Substitutions in a nanobody directed at a cupin type-2 domain-containing protein

The target is a cupin type-2 domain-containing protein.

Target sequence: MHVTRNHPGTQPGPAECFTGSVWLDEIAAPPAPSRLRMFSVRFAPGAHTAWHRHPHGQVLHVLEGEGRVQRKGGAVETIRAGDTVWIEPDEWHWHGAGPRTFMTHIAVVEAAADGTTTQWDAHVGPEEYAAGASPDTRT

Starting nanobody, numbered sequentially along the chain: EVQLVESGGGLVQPGRSLTLSCAASGFRKYDFTAGWYRQAPGKQRELVAAIVDDRIISADSVKGRFTISRDNAKNSIYLQMNSLRPEDTALYYCAARFIFIGYTYWGQGTQVTVSS

Predicted starting complex, target first:
Amino acid sequence: MHVTRNHPGTQPGPAECFTGSVWLDEIAAPPAPSRLRMFSVRFAPGAHTAWHRHPHGQVLHVLEGEGRVQRKGGAVETIRAGDTVWIEPDEWHWHGAGPRTFMTHIAVVEAAADGTTTQWDAHVGPEEYAAGASPDTRT
Amino acid sequence: EVQLVESGGGLVQPGRSLTLSCAASGFRKYDFTAGWYRQAPGKQRELVAAIVDDRIISADSVKGRFTISRDNAKNSIYLQMNSLRPEDTALYYCAARFIFIGYTYWGQGTQVTVSS
Repeated sequence: MHVTRNHPGTQPGPAECFTGSVWLDEIAAPPAPSRLRMFSVRFAPGAHTAWHRHPHGQVLHVLEGEGRVQRKGGAVETIRAGDTVWIEPDEWHWHGAGPRTFMTHIAVVEAAADGTTTQWDAHVGPEEYAAGASPDTRT
Repeated sequence: EVQLVESGGGLVQPGRSLTLSCAASGFRKYDFTAGWYRQAPGKQRELVAAIVDDRIISADSVKGRFTISRDNAKNSIYLQMNSLRPEDTALYYCAARFIFIGYTYWGQGTQVTVSS
């Protein structure tokens, strides 16, 4: 058992993978045989990921604010503090903050045997980002 | 700015050795995994060797002949290639993957040609 008292320093999200300002903090990367990778991601208003997928899926848990998520072929969905999103293995998706709020979420992924967690693709364009996130009127 | 620059490729005779070098800049050693990949004409890019969680992973076709190493003080990644064969002829790429986001940066490649 090991307790980590000090977090590694915050890193900016690289422009190759993000639009807008994003800050990344590693929470956990346990040694083998564990393949868990856990981090915190903070998005400035309007900031978001490029399209990406994970070989073993991803859990997002929203800590603060309001965000957007979309799987390829689906509608843009609003996510809020307390929401949990399960993204299927190899499912192309993107996520980020809504246009007027910050959003912070925890992300959990499982690395593949070769250390791969993520495959990145093209950026999400302004029209895709703005495309009708339905208000969350369906409880 | 993140950059990877390979060097050390060339034309060599079968059975000889080469050392490939990759100079990495704009990285922190703690934020990436290191690997060498190769692509022969008309083939898909394939893993040659990687350092993952302090473990070395090598393709079966190069085990016992190729060794990957890393010098964190110099921000450099090396591939020692021994007992070279004509089938090792390929463009060799250095790769660095950011652990947090899983993004892979690639070098431009260095050509290795093994022939008499």

All structures and effects on binding described here are predicted by computation, and none has been measured at the bench.

1. The first design combines D31N in CDR1 with I101L in CDR3, and predicted affinity falls relative to the starting nanobody, its parent. In the parent, Asp31 only grazes target Gln11, whereas Ile101 rests on target Pro14, Cys17 and Phe18 and forms backbone hydrogen bonds to Thr118 and Trp120. The variant cannot be placed reliably on the target, so its contacts offer no explanation.

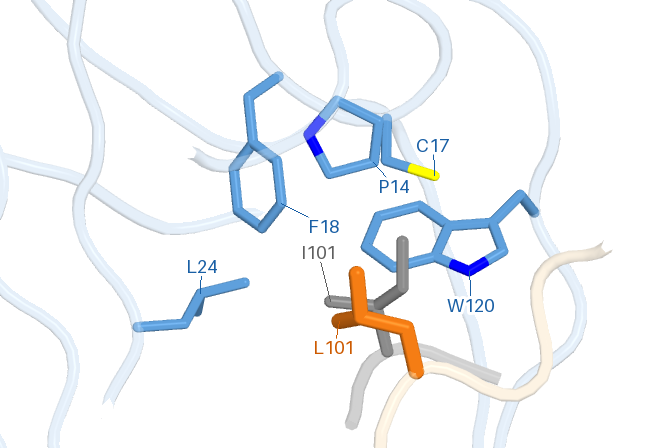
I101L near target Pro14, Cys17, Phe18 and Trp120, with the old side chain gray, the new one orange and target residues blue. The close-ups each come from a single predicted structure, whose polar contacts are dashed; only those that persist from model to model count as bonds in the text.

2. With F100D and G102L in CDR3, predicted binding is reduced. The parent's Phe100 lies against target Gln11 and Glu26, and its Gly102 brushes target Thr117, Thr118 and Trp120. No dependable binding mode emerges for the variant. A carboxylate near Glu26 could be repelled, and leucine could crowd the space beside the threonines, but the two effects are not separated.

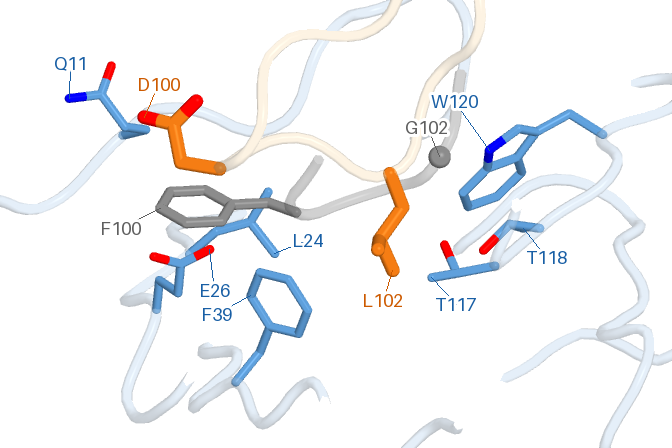
F100D and G102L with target Gln11, Glu26, Phe39, Thr117 and Thr118.

3. Pairing R55L in CDR2 with I101A lowers predicted affinity. Binder Arg55 has no persistent contact with the target, which makes the shortening of Ile101 the likelier cause, since alanine offers little surface to target Pro14, Cys17 and Phe18. This remains an inference, as the variant's position is uncertain.

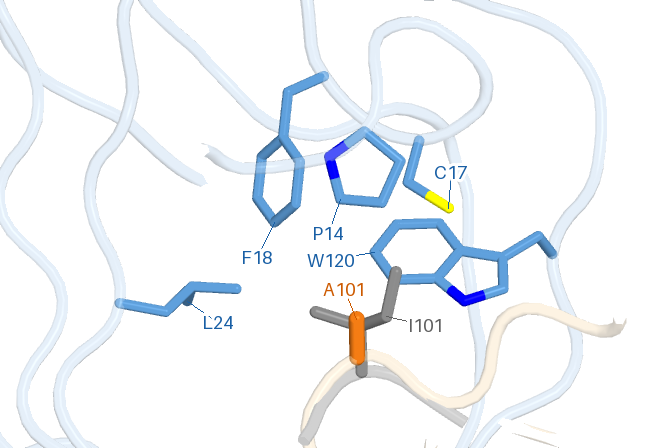
I101A beside target Pro14, Cys17, Phe18 and Trp120.

4. The CDR3 substitutions R97Y and I101H together reduce predicted binding. They remove the arginine that hydrogen-bonds to target Thr116 and put a polar ring where isoleucine meets a largely nonpolar patch. Either could be costly, and the modelled complex is too uncertain to distinguish them.

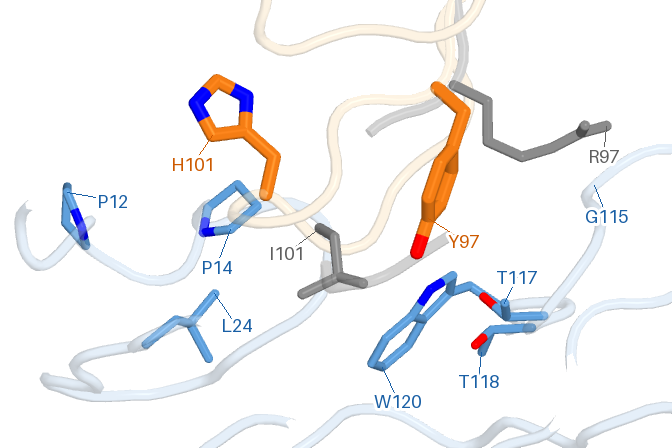
I101H and R97Y, laid onto the parent's pose, with target Pro14, Gly115, Thr118 and Trp120.

5. When G102T is combined with Y103K, predicted affinity falls. The parent's Tyr103 lies against target Glu16, Cys17 and Trp120, while its Gly102 makes only light contact. The design adds a branched side chain and removes the neighbouring aromatic ring, but without a reliable placement neither change can be blamed. The starting nanobody remains the parent.

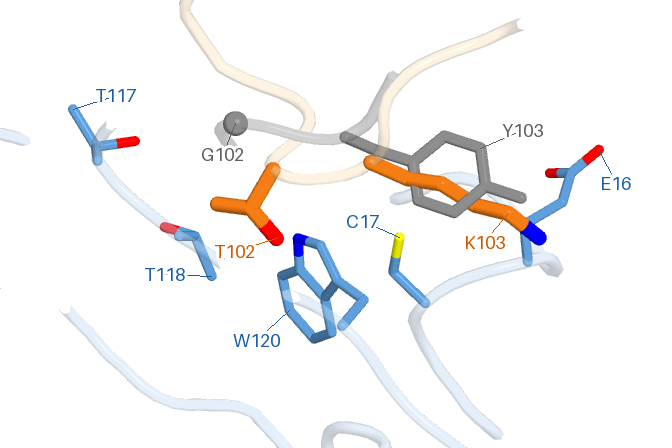
G102T and Y103K, superimposed on the parent's pose, with target Glu16, Cys17, Thr117, Thr118 and Trp120.

6. The next design carries I101V and G102D, and predicted binding is improved. Val101 keeps the contacts with target Pro14 and Phe18 and the backbone hydrogen bond to Trp120, against which it now also packs, while giving up Cys17 and the bond to Thr118. Where glycine hardly touched the target, Asp102 hydrogen-bonds to the backbone of Thr117 and Thr118 and to the Thr117 side chain. Binder Arg97 also gains a bond to the backbone of target Gly115. A short carboxylate suits a loop presenting amide and hydroxyl groups, which may explain the gain, although valine's share is not isolated. Both substitutions are carried forward.

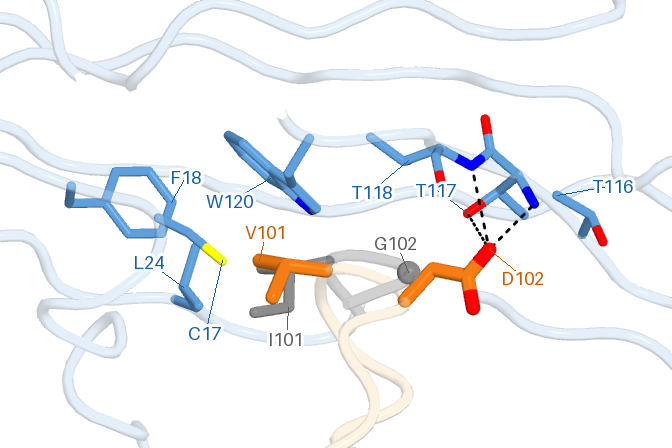
I101V and G102D with target Phe18, Thr117, Thr118 and Trp120.

7. With F100I alone, predicted affinity rises. In the parent, Phe100 contacts target Gln11 and the strand residues Leu24, Glu26 and Phe39. Ile100 keeps the strand contacts and releases Gln11, which now hydrogen-bonds to the backbone of binder Asp31. The smaller hydrophobic side chain may cover the strands adequately while leaving CDR1 room to engage. This design becomes the parent.

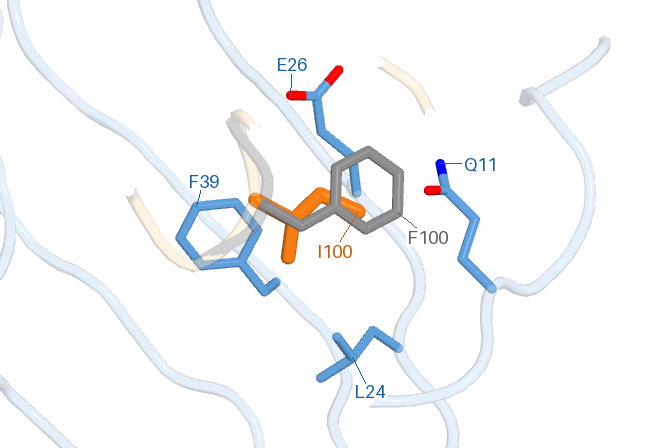
F100I among target Gln11, Leu24, Glu26 and Phe39.

8. At the same position, I100S reduces predicted binding. Serine retains only the contact with target Phe39, losing Leu24 and Glu26, and binder Phe98 also parts from Leu24. A new contact between binder Val101 and target Cys17 does not compensate. Serine is probably too small and polar to cover this surface, and Ile100 is retained.

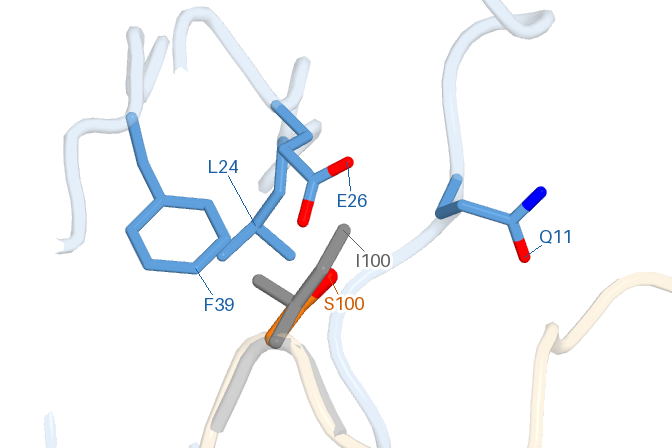
I100S with target Gln11, Leu24, Glu26 and Phe39.

9. The CDR3 substitution R97N leaves predicted binding essentially unchanged. Arg97 hydrogen-bonds to the backbone of target Gly115, whereas the shorter Asn97 finds no lasting partner. The contact of binder Tyr30 with target Pro12 and the backbone bond from binder Asp31 to target Gln11 also disappear. The contacts do not explain why these losses cost so little, but the arginine seems dispensable. The parent stays as it is.

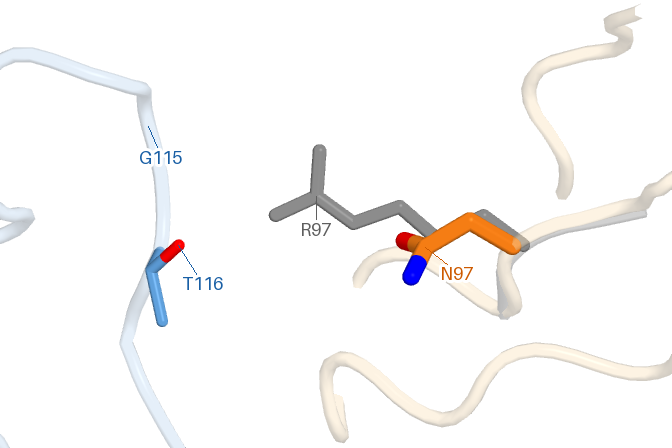
R97N near target Gly115 and Thr116.

10. Introducing D102P and Y105N into CDR3 makes predicted affinity fall sharply. In the parent, Asp102 bonds to the backbone of target Thr117 and Thr118, and Tyr105 both packs against and hydrogen-bonds to target Glu16. Proline has no carboxylate and constrains the loop, while asparagine lacks tyrosine's reach. Both sets of contacts may suffer, although the variant yields no trustworthy complex in which to check.

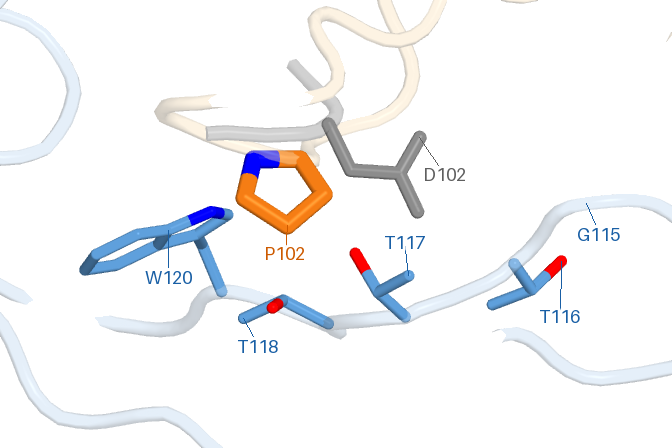
D102P beside target Gly115 to Thr118 and Trp120.

11. With R97D and D102E, predicted binding is greatly reduced. The parent's Arg97 and Asp102 both bond to the backbone of the target loop spanning Gly115 to Thr118, and the variant has no well-defined placement. Since asparagine is tolerated at binder position 97, losing arginine is unlikely to be the whole cause. The added negative charge, the extra length of glutamate, or both may be responsible.

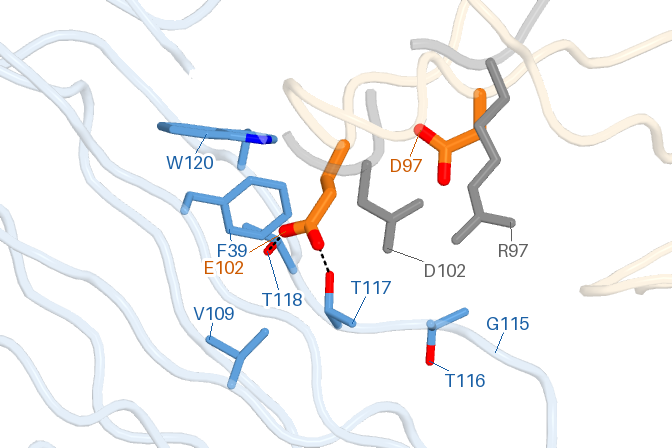
D102E and R97D with target Phe39, Gly115, Thr117 and Thr118.

12. A design bearing Y30V in CDR1 and Y103R in CDR3 shows a large fall in predicted affinity. Val30 loses the tyrosine's contact with target Pro12, and neighbouring Asp31 loses its backbone bond to target Gln11. Arg103 still meets target Glu16 and Cys17 but no longer Trp120. Although binder Val101 gains contact with Cys17, aromatic packing is removed at separate sites, and either loss could matter.

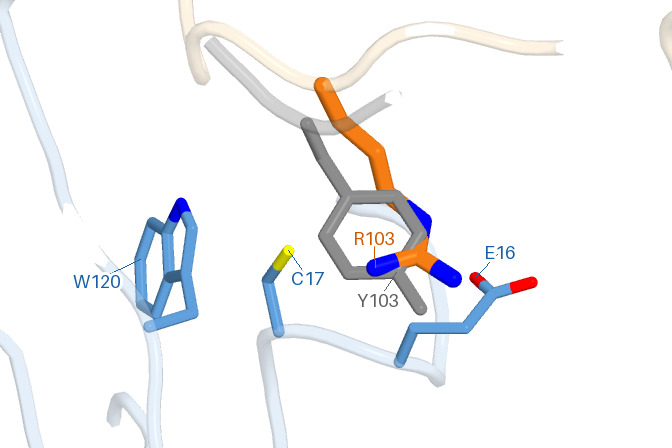
Y103R with target Glu16, Cys17 and Trp120.

13. Combining F32Y in CDR1 with F98I in CDR3 greatly improves predicted binding. Binder residue 32 has no sustained target contact in either form. Phe98 lies against target Gln11, Pro14 and Leu24, whereas Ile98 only skims Gln11 and Pro14. Meanwhile binder Tyr30 gains a hydrogen bond to the backbone of target Pro12, binder Val101 gains contact with target Cys17, and binder Arg97 loses its bond to target Gly115. The benefit therefore appears indirect, perhaps from better seating of the two loops, and cannot be assigned to either substitution alone. Both pass into the new parent.

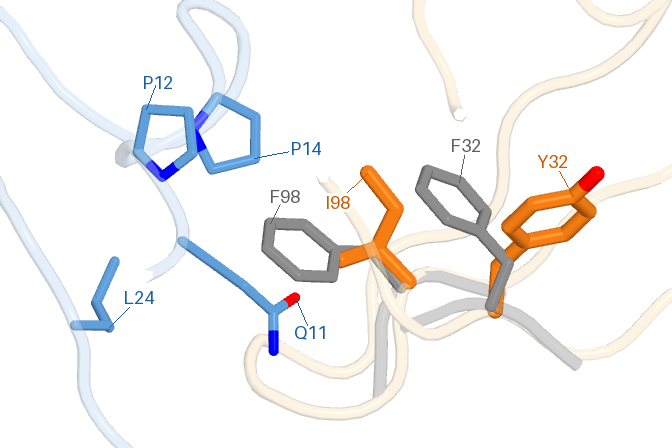
F98I and F32Y with target Gln11, Pro12, Pro14 and Leu24.

14. The adjacent CDR1 substitutions K29D and Y30D cause predicted affinity to fall steeply. The parent's Lys29 rests on target Pro12, and its Tyr30 covers target Gln11, Pro12 and Pro14 while bonding to the Pro12 backbone. Neither aspartate holds a contact. Binder Asp31 also loses its backbone bond to Gln11 and binder Ile100 leaves target Asp25, although the bond from binder Arg97 to target Gly115 returns. Short, charged side chains seem poorly matched to this proline-containing loop.

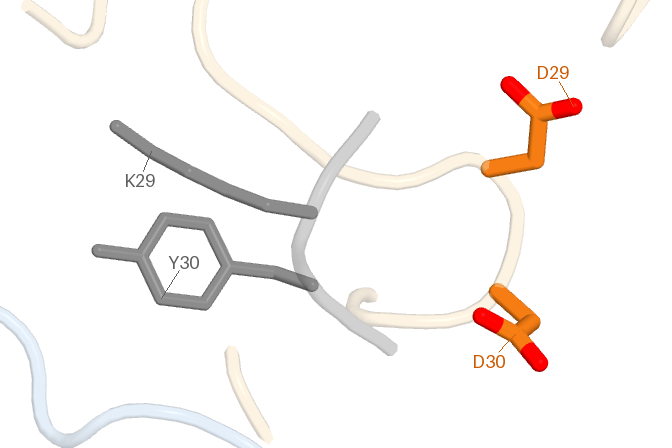
Y30D and K29D, with the parent laid onto the new pose and no target residue near enough to draw.

15. With D31L and D102N, predicted binding is strongly reduced. The parent's Asp31 hydrogen-bonds to target Gln11 through both backbone and side chain, and leucine cannot supply the latter bond. Asparagine matches Asp102 in size but replaces an acceptor oxygen with a donor group, which may suit the backbone of target Thr117 and Thr118 less well. The variant cannot be positioned with confidence, so both explanations are tentative.

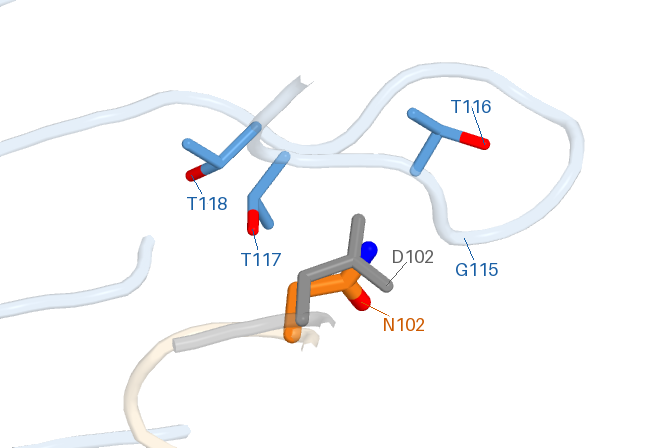
D102N alongside target Gly115, Thr116, Thr117 and Thr118.

16. The single substitution V101H lowers predicted affinity by a wide margin. Val101 sits among target Pro14, Cys17, Phe18 and Trp120, but histidine keeps only the Pro14 contact and the backbone bond to Trp120. Binder Lys29 and Tyr30 also detach from target Pro12. New interactions, including a salt bridge from binder Asp53 to target Arg37 and a bond from binder Arg97 to the backbone of target Asp114, do not offset this. The larger, polar ring probably fits the patch badly and shifts the nanobody.

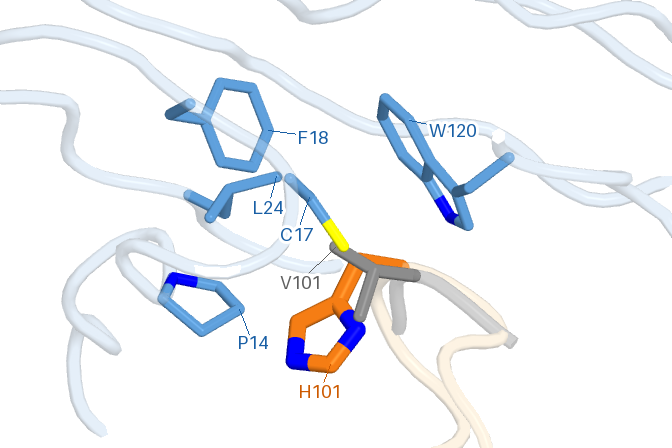
V101H among target Pro14, Cys17, Phe18, Leu24 and Trp120.

17. Made on its own, Y103K leaves predicted affinity about level. Lysine gives up the tyrosine's contact with target Glu16 and forms no salt bridge there, but still lies against Cys17 and Trp120, presumably through its methylene groups. An aromatic ring thus seems unnecessary. This points toward G102T as the liability in design 5, although the parent there is different. Tyr103 is retained.

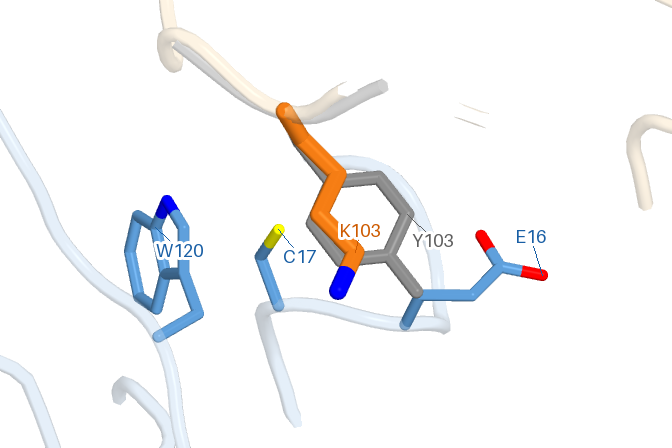
Y103K beside target Glu16, Cys17 and Trp120.

18. When Y30N accompanies I100D, predicted binding is markedly reduced. Asn30 keeps none of the tyrosine's contacts, and its neighbours Lys29 and Asp31 let go of target Pro12 and Gln11. Asp100 still touches target Phe39 but loses the packing on Leu24, Asp25 and Glu26, and brings its negative charge close to that of Glu26. Binder Val101 picks up contact with Leu24. Repulsion and the disengagement of CDR1 plausibly both contribute, and neither substitution is kept.

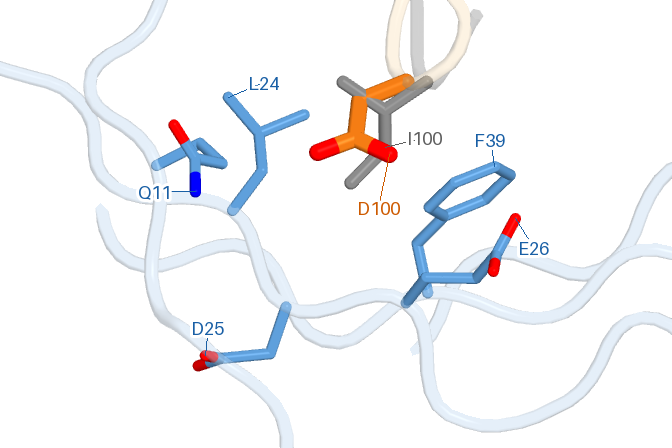
I100D with target Leu24, Asp25, Glu26 and Phe39.

The best design overall is design 13, which carries F32Y, F98I, F100I, I101V and G102D. Its predicted binding is far better than that of the starting nanobody, and its interface is modelled with confidence.

Final sequence: EVQLVESGGGLVQPGRSLTLSCAASGFRKYDYTAGWYRQAPGKQRELVAAIVDDRIISADSVKGRFTISRDNAKNSIYLQMNSLRPEDTALYYCAARIIIVDYTYWGQGTQVTVSS

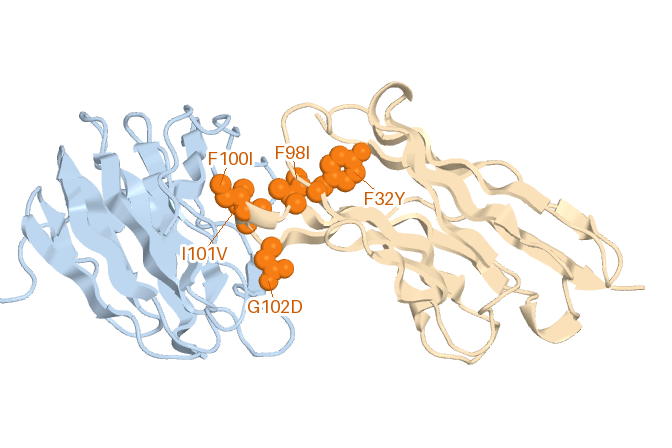
The final complex, with the target pale blue, the binder pale orange and side chains that differ from the start shown as orange spheres.

The predictions favor a binder whose CDR3 presents two compact hydrophobic residues followed by a short acidic one. Isoleucine at position 100 covers the target's strand surface at Leu24, Asp25, Glu26 and Phe39. Valine at 101 fits among target Pro14, Cys17, Phe18 and Trp120, and aspartate at 102 hydrogen-bonds to the backbone of target Thr117 and Thr118. Beside them, position 103 accepts tyrosine or lysine, both of which reach target Cys17 and Trp120, and binder Tyr105 engages target Glu16. In CDR1, Lys29, Tyr30 and Asp31 hold the target loop from Gln11 to Pro14 through packing and hydrogen bonds, an arrangement favored when binder Tyr32 and Ile98 are present together.

The predictions disfavor a small polar residue at binder position 100 and histidine at 101. On the less direct evidence of paired substitutions, they also argue against placing an acid near target Glu26, putting leucine or alanine at 101, exchanging Tyr30 for a short side chain, or replacing Asp102, even with glutamate or asparagine.